# Substitutions in a minibinder against a DUF6314 protein

Target, a DUF6314 domain-containing protein from Roseobacteraceae: MHIRLDQFEGEWQLDRIIEDRRNDAEGRLTGVARFERAGPLELHYAEEGELVYGQQPAMIATRRYIWRGFDGEHADKIAVEFEDGRPFHVIALDRLMPDDNHQCDPDFYHVSYDFTRWPEWEAIWRVVGPSKDYRMISRYTRP

Starting binder, 89 residues: GDEDYKNIAFNLPKGKQKGVLWNLPVDIDLEPGETYTIEEILEALEESKEKAENEVIKARIQELIDYIEENYGDSEEEYEVYYSDLGPV

A model of the two together, with the target as the first chain:
């Protein structure tokens, strides 16, 4: 199975679980993720959902990224960028469970993707820092 | 890097309205743990928008301003502001 950038385009149901070990709390988000095409090798990711975190009232949470593909020799990669174009991490599509790291001093972010049940897929984050210690699983399904 | 990205939250501790969690790479002139009116929050966001140098970020701040005006514009409640520990993810 060989997943390409184009196959992410469109809407996804988003279900997220957050396990916060620092604060001994759990979070859950339910919402929509949308990849809008902005060019032949460029999708704009936007998510919006309802976040319930610990004992806090529910919140409307949003996030945005750019998913940028490549032609030629690097066509098996996606560069994920923040919405202002700064680099975040890379997804290696030549495998079904790619992973990468992102250093955001003083915090360290690790992400792994699970594409083994495409079109269902997951992003699994582990975040560790002086004031952070959490794991987050984002599950994406077609509506 | 991305250490200047903040998850800015506006909790609604006593109302029926949901809070807002928005990821922005700017400083906002509001103290965490204090409460503010919608007018005060909008004023601080306008100031942050004026200071931002990136047009994509200015547009993003404007989206937050528009969202707050649409959903909270008539609110007389005060909202607690804080930065979430969730970071950029």
């Amino acid at each position: 199975m060989h997943i390409r950038l184009d196959q992410f385009e469109g809407e996804w149901q988003l279900d997220r679980i957050i396990e916060d070990r620092r604060n001994d709390a759990e979070g859950r988000l339910t919402g929509v993720a949308r990849f809008e095409r902005a060019g032949p090798l460029e999708l704009h990711y936007a998510e919006e959902g309802e976040l319930v975190y610990g004992q806090q009232p529910a919140m409307i949470a949003t996030r945005r990224y750019i998913w940028r593909g490549f032609d030629g020799e690097h066509a098996d990669k996606i560069a994920v960028e923040f919405e202002d174009g700064r680099p975040f991490h890379v997804i290696a599509l030549d495998r079904l469970m790619p992973d990468d790291n992102h250093q955001c001093d003083p915090d360290f972010y690790h992400v792994s993707y699970d594409f083994t049940r495409w079109p269902e897929w997951e992003a699994i984050w582990r975040v560790v820092g002086p004031s952070k210690d959490y794991r987050m699983i984002s599950r994406y399904t077609r509506p | 890097g991305d250490e200047d990205y903040k998850n800015i939250a506006f909790n609604l501790p006593k109302g029926k309205q949901k809070g807002v969690l928005w990821n922005l790479p700017v400083d906002i002139d509001l103290e965490p743990g204090e409460t503010y009116t919608i007018e005060e929050i909008l004023e601080a966001l306008e100031e942050s928008k004026e200071k931002a140098e990136n047009e994509v970020i200015k547009a993003r701040i404007q989206e937050l301003i528009d969202y707050i005006e649409e959903n909270y514009g008539d609110s007389e409640e005060e909202y607690e502001v804080y930065y979430s520990d969730l970071g950029p993810v």

The site centered on an exposed strand edge, where the binder's second strand paired with target A58, I60 and T62. The binder's second helix met a charged patch at target R64, E83 and D84, while its C-terminal tail lay among target Y53, Y109, W125, Y134 and M136. All structures and outcomes were computed, not measured, with each effect judged by comparing predicted interfaces.

## 1. D4N, N7T and G87Y

This variant was predicted to bind worse than the start, which remained the running best. Neutralizing binder D4 removed its salt bridge to target R86. In the tail, Y87 rested against target R63, and its backbone hydrogen bond moved from R63 to Y134. Binder position 7 made no stable contact either way.

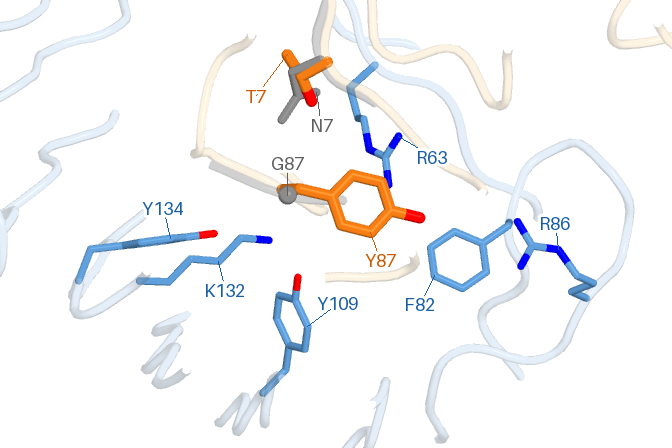
G87Y and N7T with target R63, F82 and Y134, showing old side chains in gray, new ones in orange and target residues in blue. Dashes in these pictures mark polar contacts in a single prediction; the description keeps to bonds found in a majority of the models.

## 2. N11W, R60L and D85Q

Predicted binding was far worse, and the binder could not be placed reliably. Binder N11 had touched target M59, while D85 had only grazed the surface. Leucine could not reproduce binder R60's hydrogen bond to target T62 or its salt bridge to E83, a plausible cost, though not one tested alone.

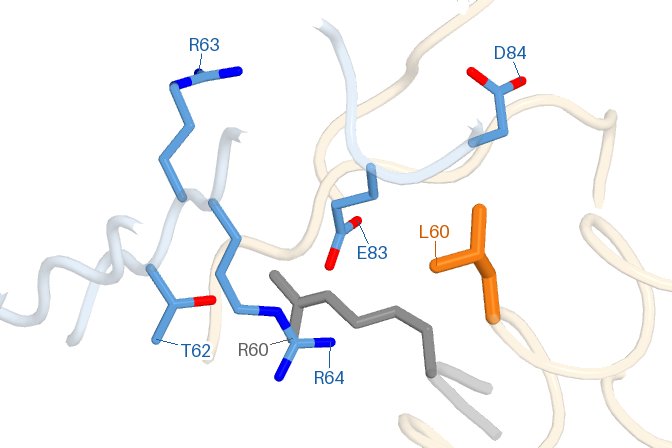
R60L with target T62, R64 and E83.

## 3. L21M, I57L and P88D

Together these were predicted to bind worse. On the pairing strand, M21 reached target L51 but left M59, while binder L57 still touched target D84. In the tail, D88 gained a salt bridge to target K132 but gave up proline's contacts with target R63, Y65, F82 and Y109. Binder L86 also lost its backbone hydrogen bond to target Y134.

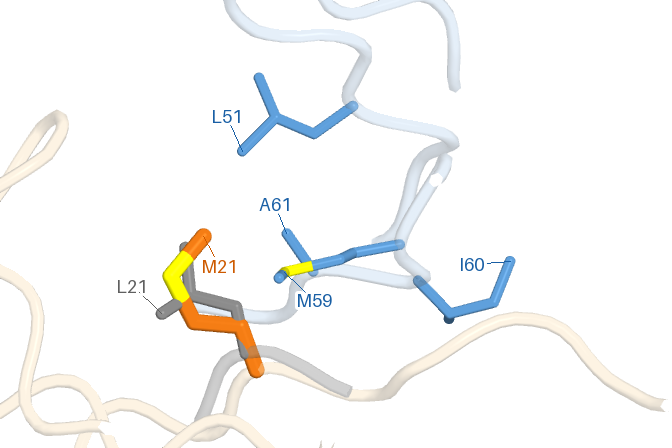
L21M with target L51, M59 and A61.

## 4. L21F, I28L and A52V

This combination was predicted to bind far better and became the running best. Binder F21 kept the strand pairing and spanned target L51, M59 and A61, whereas leucine had missed L51. Binder N23 extended the pairing to target T62. Neither loop substitution made a lasting target contact, so fuller coverage of this hydrophobic patch by the ring seemed the likeliest explanation, although effects of L28 and V52 on the fold could not be excluded.

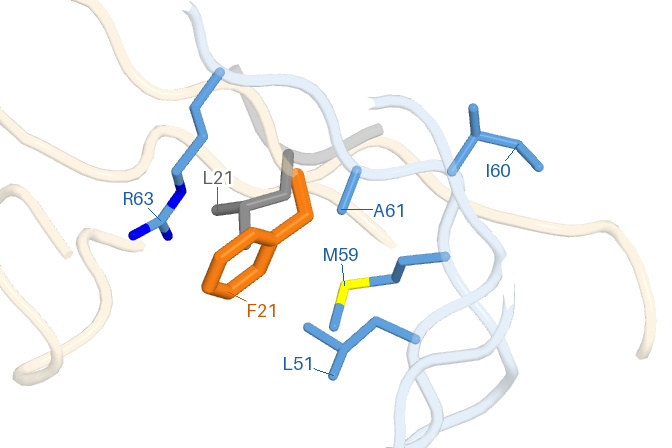
L21F with target L51, M59 and A61.

## 5. R60E, Y82L and D85T

These substitutions made predicted binding far worse. Binder E60 still lay against target R64, but lost the hydrogen bond to T62 and faced E83 with a like charge, probably turning attraction into repulsion. Binder L82 touched target Q56 without tyrosine's hydrogen bond, and T85 stayed peripheral.

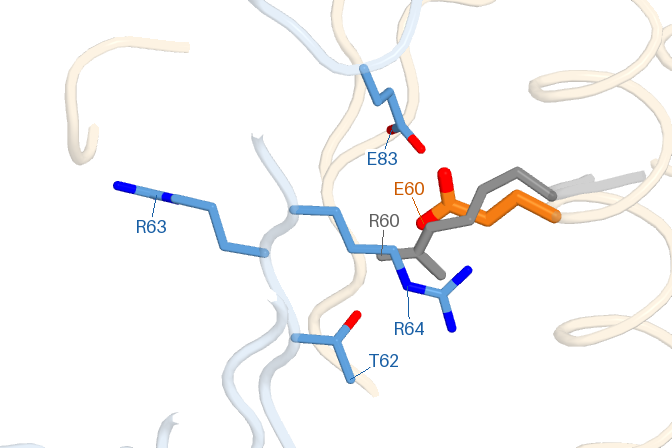
R60E with target T62, R64 and E83.

## 6. E77D, E80I and P88N

The variant was predicted to bind better, and all three substitutions were carried forward. Binder positions 77 and 80 had no persistent target contacts. N88 exchanged proline's packing and backbone bonds to target R63 and Y65 for a backbone hydrogen bond to Y134. Binder D85 gained a salt bridge to target K132, and binder Y5 settled against target E83. A rearranged tail may have helped, but P88N was not tested alone.

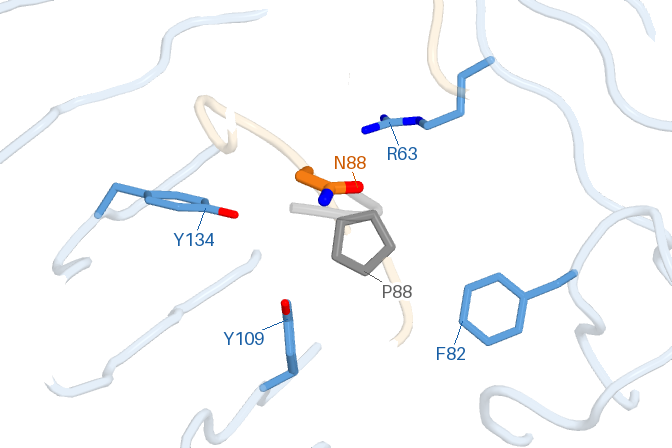
P88N with target R63, F82, Y109 and Y134.

## 7. P13V, F21W and L86W

Binding was predicted to be far worse than for the new running best. Binder W21 reached the same partners as phenylalanine, so its bulk added no new ones. In the tail, W86 kept target Y53 but lost I18 and D20, suggesting a poor fit for the large ring. Binder P13 had only brushed target P57.

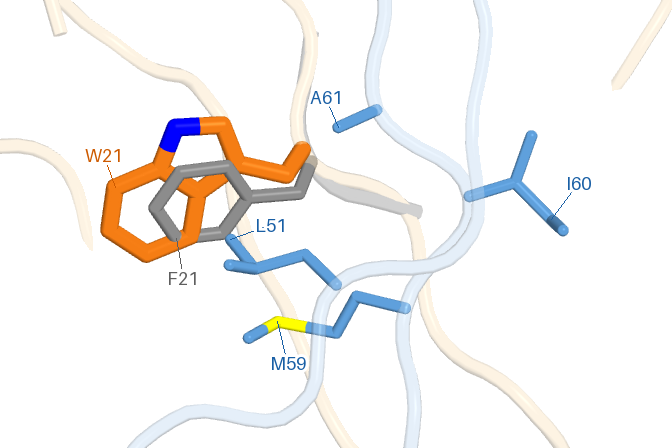
F21W with target L51, M59 and A61.

## 8. D4L, A9I and R60Q

This set was predicted to bind far worse. Binder L4 lost the salt bridge to target R86. Q60 hydrogen-bonded to target E83 but no longer paired charges with it or reached T62, while binder position 9 stayed marginal. Losing charge complementarity could explain the decline, as could the loss of binder N23's strand pairing.

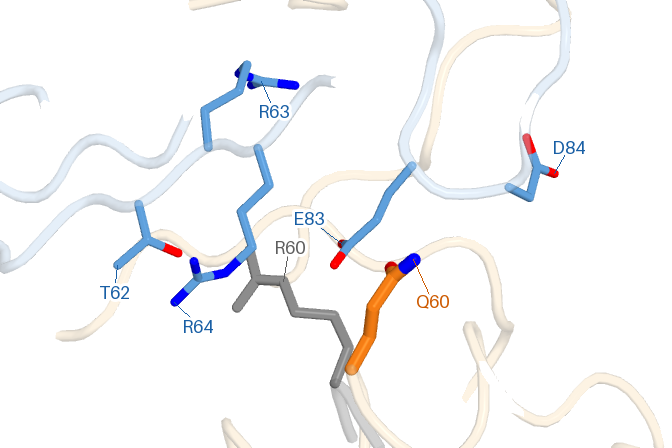
R60Q with target T62, R64 and E83.

## 9. F10Q, V56E and E63K

The prediction was for far worse binding, with no dependable placement. In the running best, binder V56 touched target E83 and binder E63 paired with target R64, so both helix substitutions would have brought like charges together. Binder F10 had no regular target contact, but might have supported the fold.

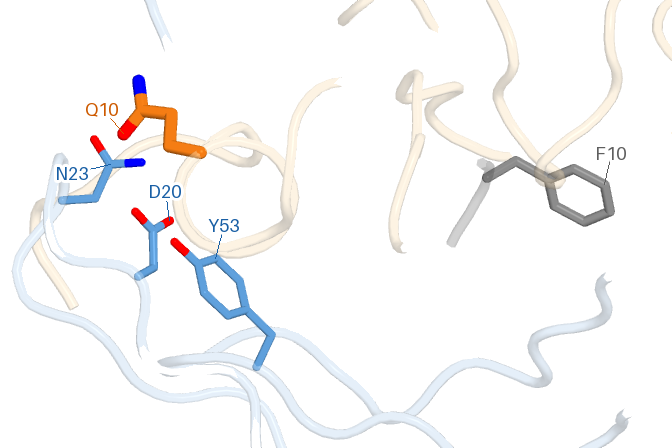
F10Q, overlaid on the earlier design's pose, with target D20, N23 and Y53.

## 10. D2N, P13R and E63R

Here too the variant was predicted to bind far worse, and its position was uncertain. The substitutions removed the acids that had linked binder D2 to target R86 and binder E63 to target R64. Placing arginine opposite R64 probably added repulsion, while the role of P13R was unclear.

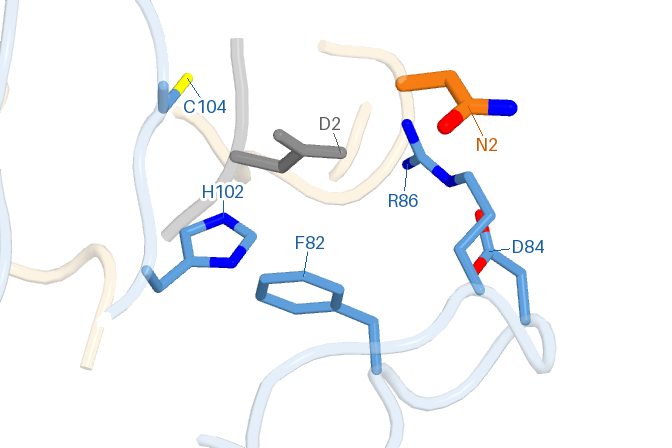
D2N, overlaid on the earlier design's pose, with target F82, R86 and H102.

## 11. Y5F, L12E and K18R

Predicted binding became far worse. Without the hydroxyl, binder F5 kept target F82 but lost its hydrogen bond and packing with E83. Binder R18 preserved the salt bridge to target E50 but left I60, and binder E12 only skimmed target P57. These modest changes did not fully explain so large a drop.

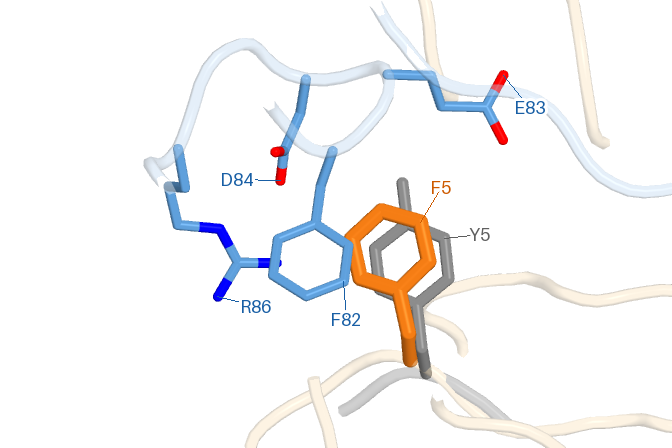
Y5F with target F82 and E83.

## 12. N23T, L24F and V56E

This variant was predicted to bind far worse and yielded no trustworthy complex. Binder N23 had paired with target T62 and lain against R63, while binder L24 sat at the fringe of target E83. Glutamate at binder position 56 may again have been repelled by E83, but its effect could not be separated from the strand substitutions.

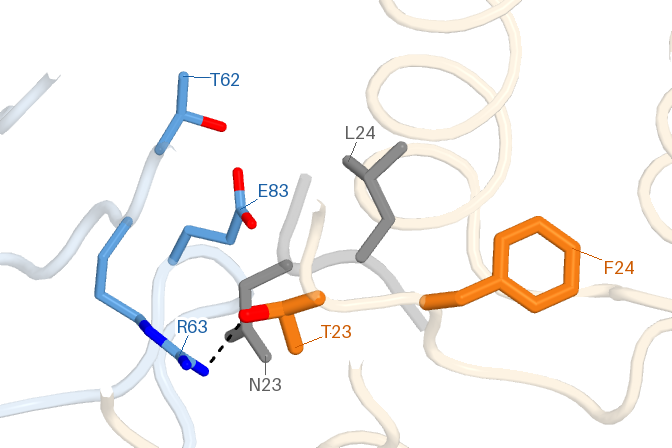
N23T and L24F with target T62, R63 and E83.

## 13. G19L, N54T and V89T

The result was far worse predicted binding. Binder L19 lost glycine's backbone pairing with target A58 and I60, suggesting little room for a side chain. The polar T89 hydrogen-bonded to target Y65 and touched F88, but left the hydrophobic cluster of Y109, W125, Y134 and M136. Binder position 54 remained peripheral.

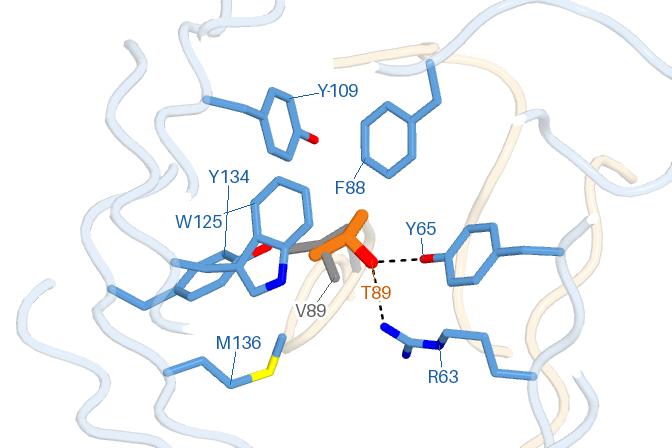
V89T with target Y65, F88, Y109, W125, Y134 and M136.

## 14. E3I, W22N and E63W

With these, the binder was predicted to bind far worse. Its W63 leaned on target T62 instead of forming a salt bridge with R64, and its N22 replaced tryptophan's packing on T62 with a hydrogen bond. Binder position 3 hardly engaged, but neighboring D4 lost its salt bridge to target R86. The new contacts apparently did not compensate.

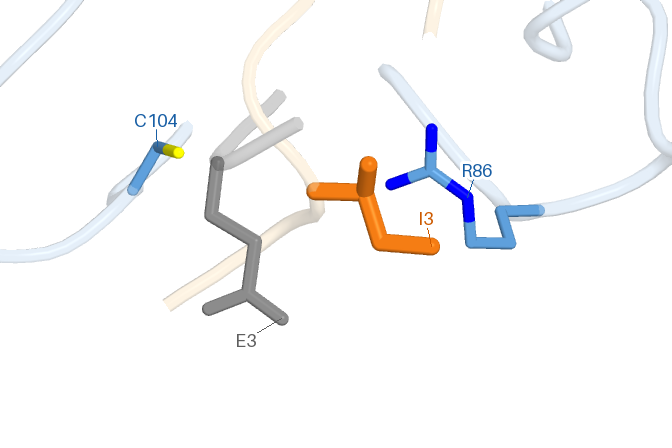
E3I with target R86 and C104.

## 15. Y5Q, F21I and V56K

Modelled binding was again far worse. Binder I21 kept its backbone pairing but fell short of target L51, consistent with the value of phenylalanine's reach. Binder Q5 retained only target F82. Despite its complementary charge, binder K56 scarcely met target E83, where valine had packed.

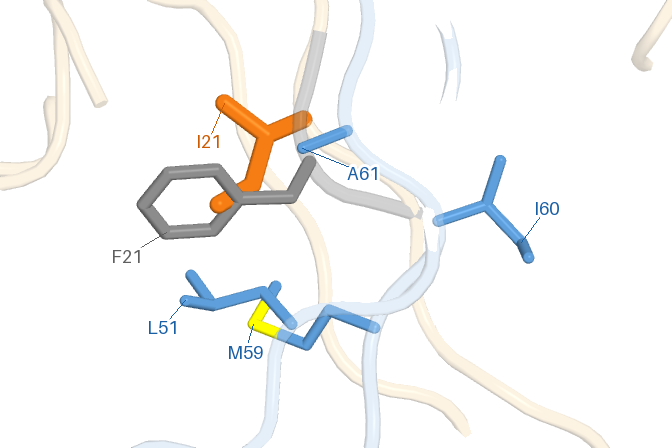
F21I with target L51, M59 and A61.

## 16. N23A, L86F and N88P

This combination was predicted to bind far worse. Binder A23 preserved asparagine's contacts, which pointed toward the tail. There, F86 lost target D20. The restored proline recovered backbone bonds to target R63 and Y65, but binder V89 lost its own bond to Y65, and binder D85 its salt bridge to target K132.

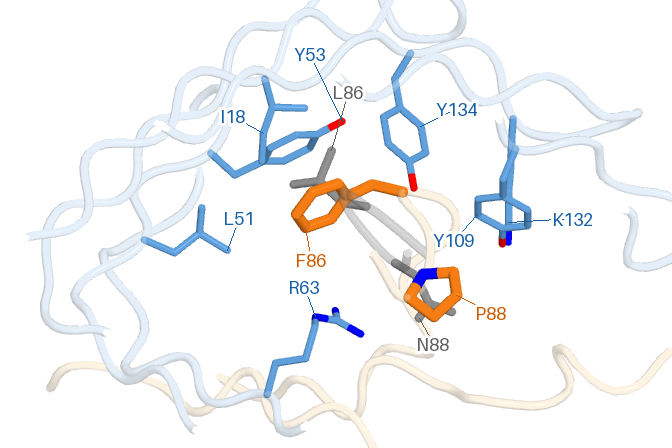
L86F and N88P with target I18, Y53, R63, Y109 and K132.

## 17. V20G, F21G and R60I

Far worse binding was predicted, without a reliable bound arrangement. The adjacent glycines removed the ring covering target L51, M59 and A61 and probably loosened the pairing strand. Binder I60 could not supply arginine's polar bonds to target T62 and E83.

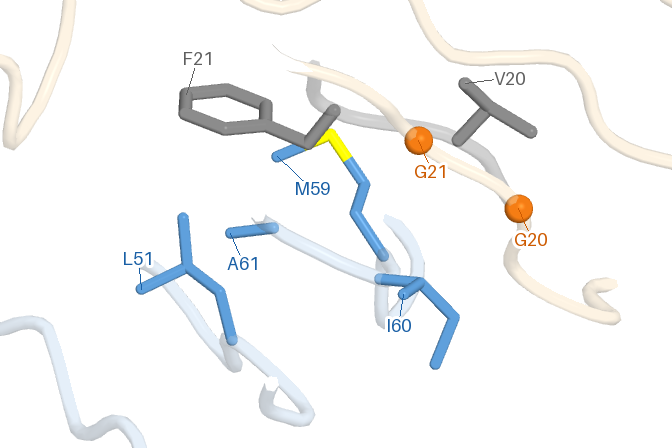
F21G and V20G with target L51, M59, I60 and A61.

## The final design and what the target favors

The best design was variant 6, carrying L21F, I28L, A52V, E77D, E80I and P88N. It was predicted to bind far better than the start, with a confidently modelled interface.

Final binder: GDEDYKNIAFNLPKGKQKGVFWNLPVDLDLEPGETYTIEEILEALEESKEKVENEVIKARIQELIDYIEENYGDSEDEYIVYYSDLGNV

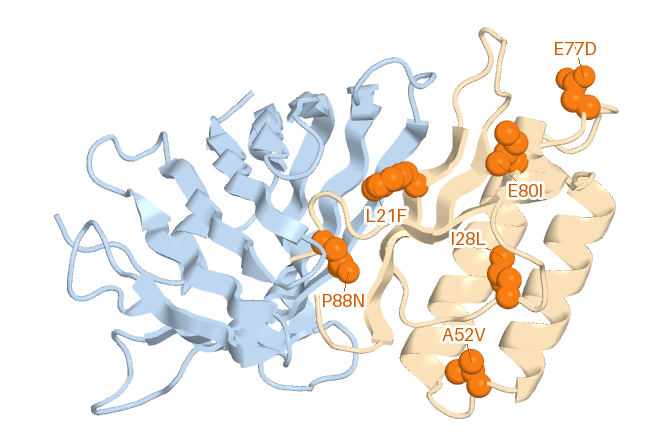
The final complex, with the target pale blue, the binder pale orange and side chains that differ from the start as orange spheres.

Because substitutions came in groups, preferences at single positions were inferred. The predictions favored a binder strand paired along target A58 to T62, with glycine at binder position 19 and phenylalanine at 21 covering target L51, M59 and A61. Variants with aliphatic residues, glycine or tryptophan at 21 fared worse.

Around that strand, they favored matched charges: binder R60 against target E83, binder E63 against target R64, and binder D2 and D4 against target R86. Binder Y5 and a compact, nonpolar V56 completed the contact with E83.

In the tail, they favored leucine at 86 against target I18, D20 and Y53, asparagine at 88 alongside D85's salt bridge to target K132, and valine at 89 in the target's aromatic cluster. They argued against neutralizing or reversing the paired charges, crowding the strand's glycine, enlarging L86 or making the terminal side chain polar.